Mutating a minibinder against an RNA polymerase sigma factor

The target is an RNA polymerase sigma factor from Eubacteriales, possibly a single domain of it: MDDENLIQRIKAGDADAMDQLIQKYYGMVYAYCYRKLGNRNDALDITQETFLHFCRNFDSYAQRGKVKNYLYTIAHNLYVSMLRKGTPIHLEEVKKEVPSNNVETEHFEVVDSIKRALSELPNEQRDVILLRFYQDLKIKDIARITGSGLSVTKYRLSQGVKAIKKLMKGD

The starting binder has this sequence: TLLDKMESLAKKQGVSKKELYEEFKDEDNEELAADFYYQFSSDSGSSGEESIYFYYLLLYFFRYFSFFQ

Backbone model:
């Protein structure tokens, strides 16, 4: 369903359209939060707060671009607020499942290596990588979401990719 | 190396280097890839072409493989 259509229906009082918009983006926002936090409970909390904030402030929502970007801006700001307050991040142990010795084993090794490299990046670089590569956001939108300049955002992205490549080279 | 494994896995899925570049072609990706070429061409230890290829391999893996559960 087109986001513009859903927004117009929500403005007209269609509660089903609000539910559809939330259903459309809930998994994406949760995945974004989880990739940054590595903790399911914290990711669920920020995700829920993101949509509560969105629903509470929908009437004052100005057309500032795509609703997706607005949702990620809310989530990013809640994440920064959590870090600034010094809230401990409850890292869940990631259970490493070892697949059988075949093609699935090769896929798992590569994915696991990328995940480890991401965990070693500075938070700012990791955030930009995730927003660009997994959330498929334009670089200018990432700059807006993170509150940074365009040049700084490009630098963080290129440095993050360079660091991942170096970490995955082995040796 | 793990980079070699990434390339092998993409080829096993039927994705050539040319197809990889065409699938993920957009203005931002092309601009960023060009920045890698200039940055890494002046840096020791890595060619710009390898960095561009790695960037597109990362795009492929992020899009087609689940990293988190």
């Amino acid at each position: 369903m087109d986001d513009e259509n859903l927004i117009q229906r929500i403005k007209a009082g269609d509660a089903d359209a609000m539910d559809q918009l939330i259903q459309k983006y809930y998994g994406m926002v949760y995945a974004y939060c989880y990739r940054k936090l590595g903790n399911r409970n914290d990711a669920l909390d920020i995700t829920q707060e993101t949509f509560l904030h969105f629903c509470r402030n929908f009437d004052s929502y100005a057309q500032r671009g795509k609703v997706k970007n607005y949702l990620y801006t809310i989530a990013h700001n809640l994440y920064v607020s959590m870090l600034r307050k010094g809230t401990p991040i409850h890292l869940e142990e990631v259970k490493k499942e070892v697949p059988s010795n075949n093609v699935e084993t090769e896929h798992f090794e590569v994915v696991d290596s990328i995940k480890r490299a991401l965990s070693e990046l500075p938070n700012e670089q990791r955030d930009v990588i995730l927003l660009r590569f997994y959330q498929d956001l334009k670089i200018k939108d990432i700059a807006r979401i993170t509150g940074s300049g365009l040049s700084v955002t490009k630098y963080r992205l290129s440095q993050g990719v360079k660091a991942i490549k170096k970490l995955m080279k082995g040796d | 190396t793990l980079l070699d494994k990434m390339e092998s896995l993409a080829k096993k899925q039927g994705v050539s280097k040319k197809e990889l570049y065409e699938e993920f072609k957009d203005e931002d990706n092309e601009e960023l890839a060009a920045d890698f070429y200039y940055q890494f061409s002046s840096d020791s230890g890595s060619s710009g072409e390898e960095s561009i290829y790695f960037y597109y391999l990362l795009l492929y893996f992020f899009r087609y493989f689940s990293f988190f559960q």

All the structures and binding outcomes here are computed predictions, and none has been measured.

Binder residue S51, in helix 4, hydrogen bonds to target K165. How does the mutation S51M change binding? It is predicted to boost binding, and this mutant becomes the parent sequence. Methionine gives up the hydrogen bond but lies against target V161, K162 and K165. Lysine has a long hydrocarbon stem beneath its charge, so a flexible nonpolar side chain probably gains by covering those stems along with the valine.

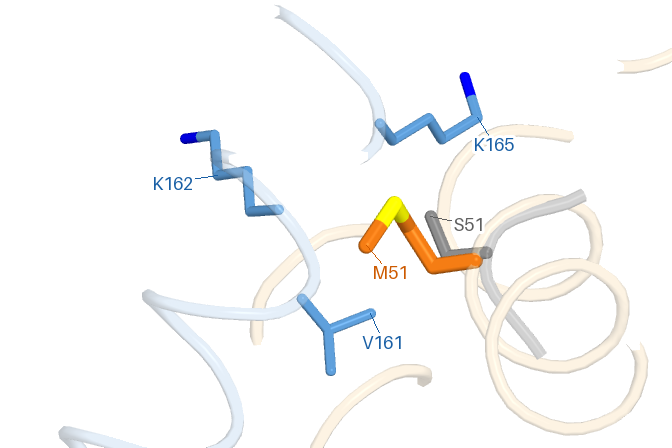
S51M is shown with the old side chain in gray, the new one in orange, and target V161, K162 and K165 in blue. Here and below, any dashes link polar atoms that lie close in one sampled model; the text goes by what most predictions agree on, which may be fewer bonds.

Binder D28, in helix 3, rests against target K138 and I139 and hydrogen bonds to the I139 backbone. Would D28Y be an affinity-maturing change? No, it erodes predicted affinity. Tyrosine finds no lasting partner, and binder D26 and N29 both lose their bonds to target R132. The small aspartate seems to secure a polar network that a bulky ring cannot maintain.

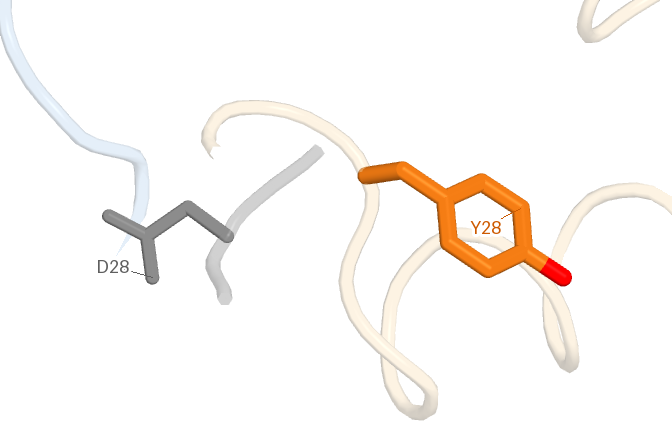
D28Y is shown with the old binder laid onto the new pose and no target residue near enough to draw.

Binder L9, in helix 1, sits against target E106 and H107. Does L9E undermine what the parent sequence does well? No, it keeps pace in the model, though it is not adopted. Glutamate only grazes target H107. The contacts do not explain why an acid is tolerated so near target E106.

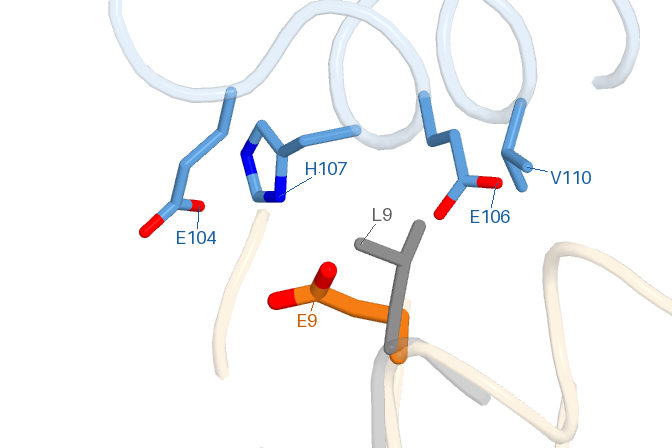
L9E is shown with target E104, E106, H107 and V110.

Binder D28 bonds to the backbone of target I139, while Y55 in helix 4 contacts target F133 and V161. Does D28R/Y55E strengthen the binder's hold? No, predicted binding gets much weaker. Arginine makes no stable contact, glutamate keeps only target F133, and the salt bridges from binder D26 and E31 to target R132 and K154 disappear. A positive charge near basic residues and an acid on a nonpolar patch could each be costly, but their effects cannot be separated.

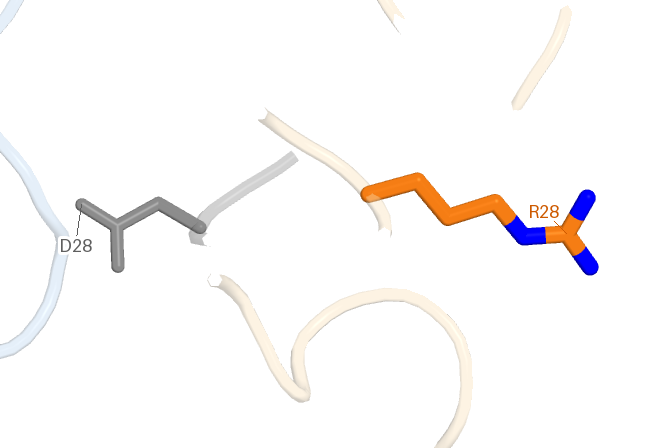
D28R is shown with the old binder overlaid on the new pose and no target residue within drawing range.

Binder K5, in helix 1, forms a salt bridge with target E109 and touches V110. Is K5R an improvement or a regression? Neither; it is predicted to perform on par, and lysine stays. Arginine loses the valine contact but keeps the salt bridge, suggesting that either positive side chain can do this job.

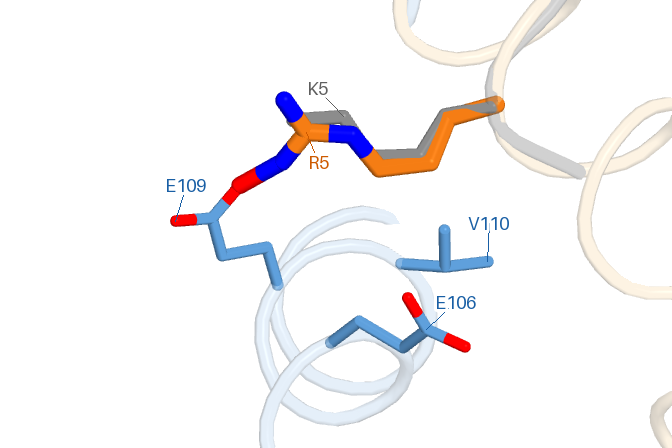
K5R is shown with target E106, E109 and V110.

Binder L9 still lies against target E106 and H107. What does L9I do to binding? It boosts modelled binding and joins S51M in the parent sequence. Isoleucine touches the same residues, while binder F61 regains a contact with target I114. Branching nearer the backbone may subtly improve the fit, but since glutamate matched leucine here, nonpolar character alone is not the explanation.

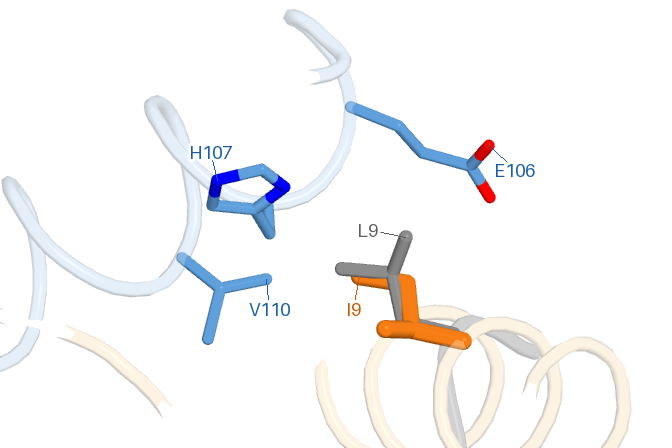
L9I is shown with target E106, H107 and V110.

Binder L2, near the start of helix 1, contacts target M168. Would L2M count as affinity maturation? Yes, predicted affinity rises, and the mutation is carried forward. Methionine keeps target M168 and also reaches V110 and S113. Its longer, unbranched side chain may help by spanning the target helices that carry these residues.

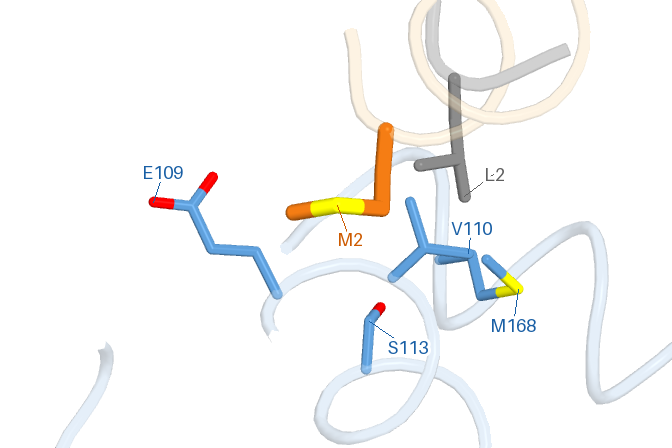
L2M is shown with target E109, V110, S113 and M168.

Binder L58, in helix 4, nestles among target I114, F133 and I164. Does L58E undermine the parent sequence's grip? Yes, the predicted loss is severe. The model can no longer place the binder with confidence, so no new contacts can be described. The likely cause is burying a charge among hydrophobic side chains, where it sheds water without gaining a partner.

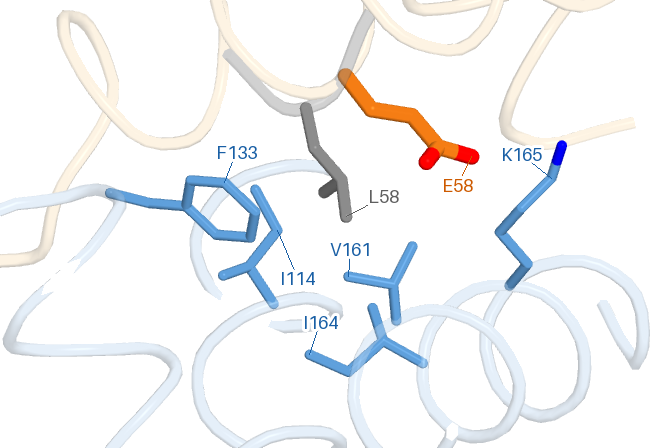
L58E is shown with target I114, F133, V161, I164 and K165.

Binder D26, in a loop, forms a salt bridge with target R132. Does D26K strengthen binding? No, binding is expected to weaken. Lysine makes no persistent contact, and nearby binder D28 loses some of its contact with target I139. Replacing attraction to the arginine with repulsion probably unsettles this part of the interface.

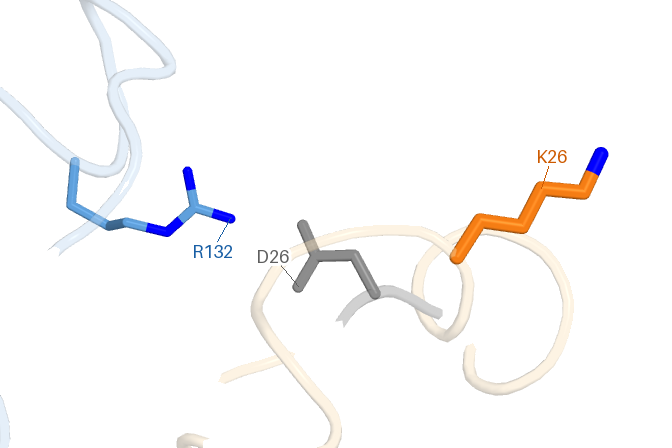
D26K is shown with target R132.

Binder Q13, in helix 1, has no regular contact with the target. Is Q13N a step forward or back? Neither; the prediction is level with the parent sequence, which is kept. Asparagine also stays clear of the target, so shortening this amide probably changes little that matters.

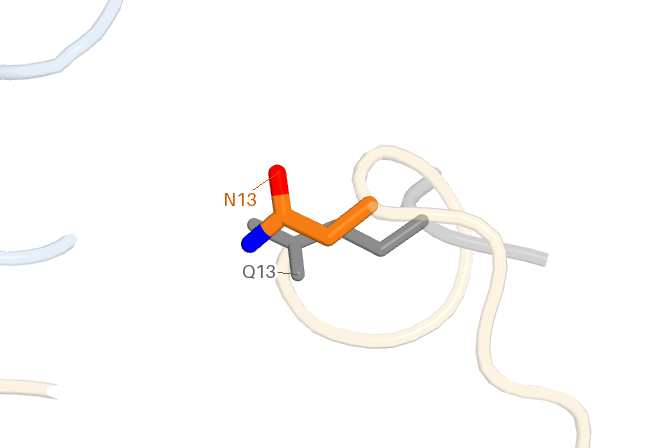
Q13N is shown with no target residue close enough to appear.

Binder G45 lies in a loop and does not engage the target. How does G45D affect binding? It leaves predicted binding as is, and glycine stays. Aspartate just brushes target K166, and binder S46 picks up a hydrogen bond to target K165. The new charge is probably too loosely paired to add much.

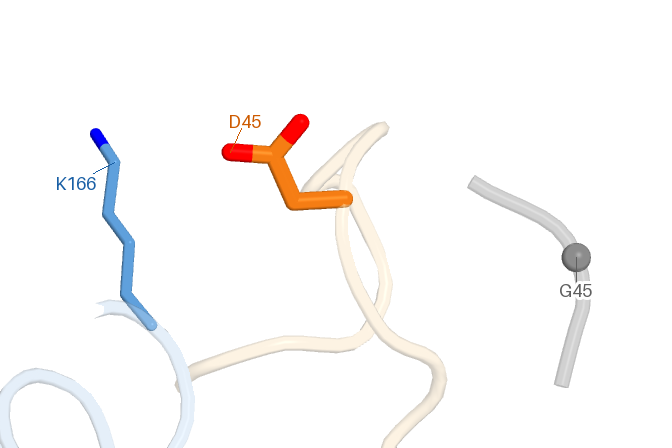
G45D is shown with target K166, with the old binder laid onto the new pose.

Binder M2 contacts target V110, S113 and M168, and I9 contacts target E106 and H107. Would M2A/I9L mature affinity? No, computed affinity stays about flat, and the parent sequence stands. Alanine only skims methionine's partners and target D171, while leucine keeps isoleucine's contacts. The contacts do not explain why removing two earlier gains costs so little, so neither M2 nor I9 should be thought essential.

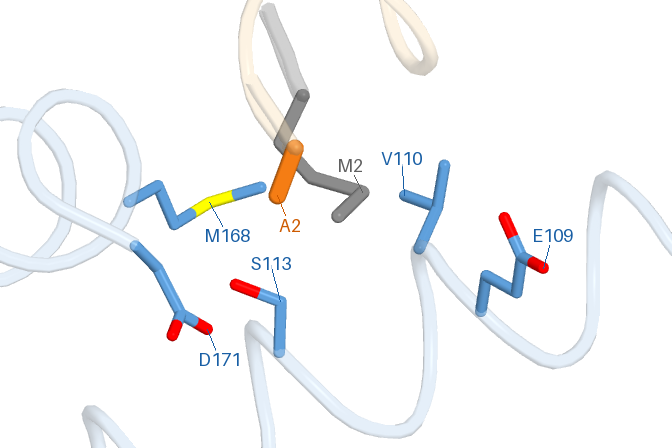
M2A is shown with target E109, V110, S113, M168 and D171.

In the binder's loops, F40 leans on target K162 and S66 makes glancing contact with target V111. Does F40D/S66V undermine binding? No, it is predicted to keep pace, and neither mutation is retained. Aspartate finds no partner, but binder F36 and Q39 take up target K162. Valine meets target V111 and I114 as binder F67 lets them go. Contacts seem to be handed around with little net gain, though opposing effects could also cancel.

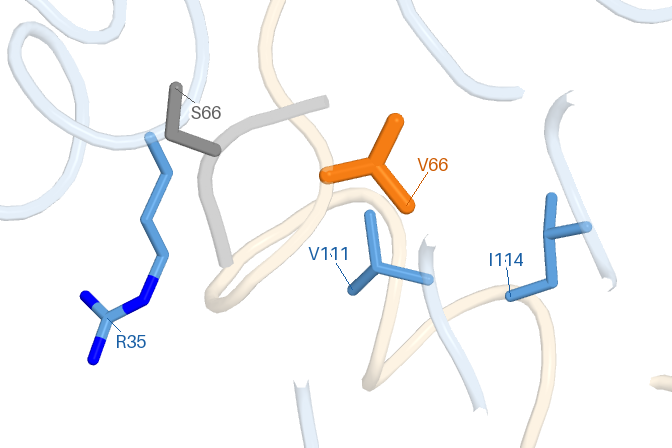
S66V is shown with target R35, V111 and I114, with the old binder overlaid on the new pose.

Binder F65, in the loop after helix 4, rests against target H107. Does F65Y tighten the binder's hold? No, modelled binding stays roughly where it was, and phenylalanine remains. Tyrosine keeps the same contact, presumably because the ring is preserved and the added hydroxyl finds no partner on the target.

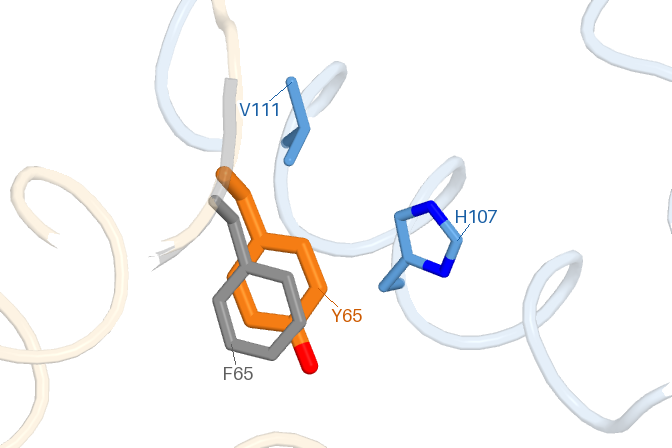
F65Y is shown with target H107 and V111.

Binder D28 hydrogen bonds to the backbone of target I139, and F61 in helix 4 covers target V110 and I114. Is D28A/F61K an improvement or a regression? A large regression, by prediction. No reliable bound arrangement emerges. Alanine cannot make the side-chain hydrogen bond, and lysine brings charge to a nonpolar surface. Either could be responsible, although every replacement of D28 so far has come with a predicted loss.

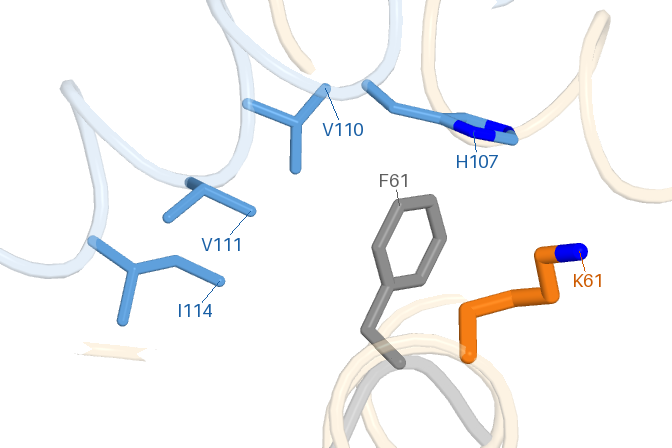
F61K is shown with target H107, V110, V111 and I114.

Binder S46, in a loop, has no consistent target contact in the parent sequence. How does S46D change binding? It leaves computed binding about the same and is not carried forward. Aspartate does settle against target K165 and forms a salt bridge with it. Such a bridge may earn little on a loop, where water competes for both charges.

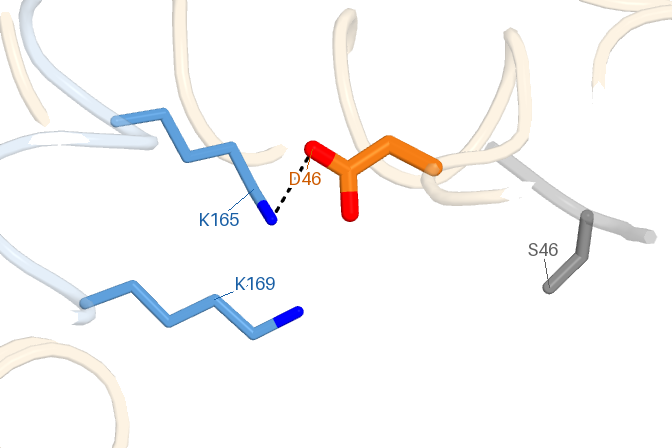
S46D is shown with target K165 and K169.

Binder T1 is free of the target, while L32 in helix 3 contacts target I139 and L157. Would T1S/L32I be affinity-maturing? Yes, it is predicted to mature affinity, and both mutations enter the parent sequence. Serine meets target K169, and isoleucine keeps target L157 while trading I139 for R132. Binder M2 gains backbone hydrogen bonds to target M168 and D171, although binder D26 loses its salt bridge with target R132. Better seating of the binder's N-terminus may contribute, but neither mutation can be credited alone.

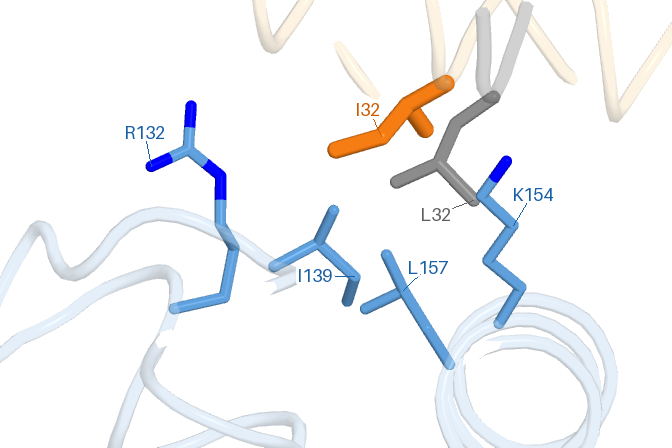
L32I is shown with target R132, I139, K154 and L157.

Binder L3, in helix 1, touches target K165, M168 and K169, with a backbone hydrogen bond to M168, and binder F65 touches target H107. Does L3W/F65L undermine what the parent sequence does well? Yes, it weakens predicted binding and is dropped. Tryptophan keeps the backbone bond and target K169 but loses the other packing, while leucine still reaches target H107. Binder M2 comes away from target D171, and binder L58 from target I114, despite new salt bridges elsewhere. The large ring may crowd the N-terminus, but F65L could also be to blame.

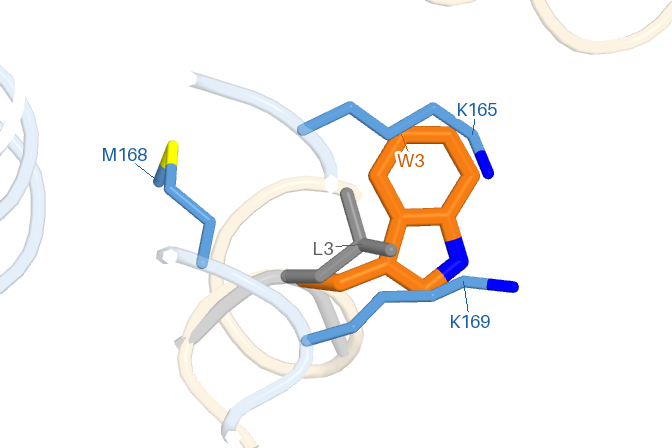
L3W is shown with target K165, M168 and K169.

The best design overall carries T1S/L2M/L9I/L32I/S51M and is predicted to bind far better than the starting binder, with a confidently modelled interface.

Its sequence is: SMLDKMESIAKKQGVSKKELYEEFKDEDNEEIAADFYYQFSSDSGSSGEEMIYFYYLLLYFFRYFSFFQ

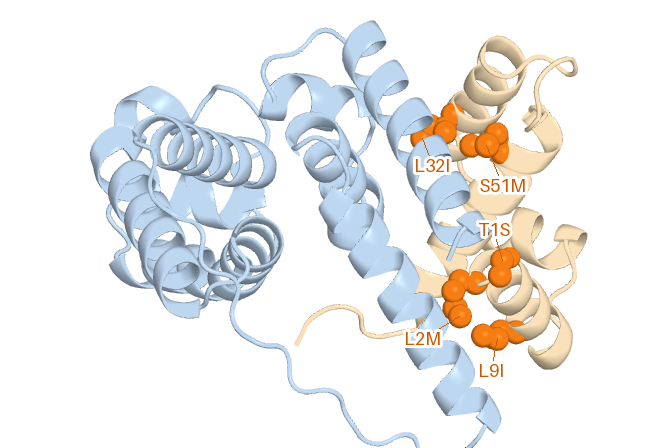
The whole final complex has the target in pale blue, the binder in pale orange, and side chains that differ from the start as orange spheres.

The predictions favor a hydrophobic center built on binder helix 4. Binder F54, Y55, L58, L59, F61 and F62 together cover target V110, I114, F133, Y134, V161, I164 and M168, and binder F67 and F68 extend the contact to target K115. Charge is best kept out of this center. The evidence is clearest at position 58, since the charged replacements at 55 and 61 came paired with other mutations.

Around that center, the model favors methionine at binder position 51, over target V161 and the neighboring lysine stems. It also likes methionine at 2 and isoleucine at 9, though both positions tolerate alternatives, and it favors S1 and I32 as a pair. Lysine or arginine serves at binder position 5, opposite target E109.

Near target R132, K138 and I139, the predictions favor keeping aspartate at binder position 28, which in the final design both bonds to the I139 backbone and forms a salt bridge with R132. A bulky ring at 28 or a positive charge at 26 is to be avoided, while extra acids at binder loop positions 45 and 46 bring little predicted benefit.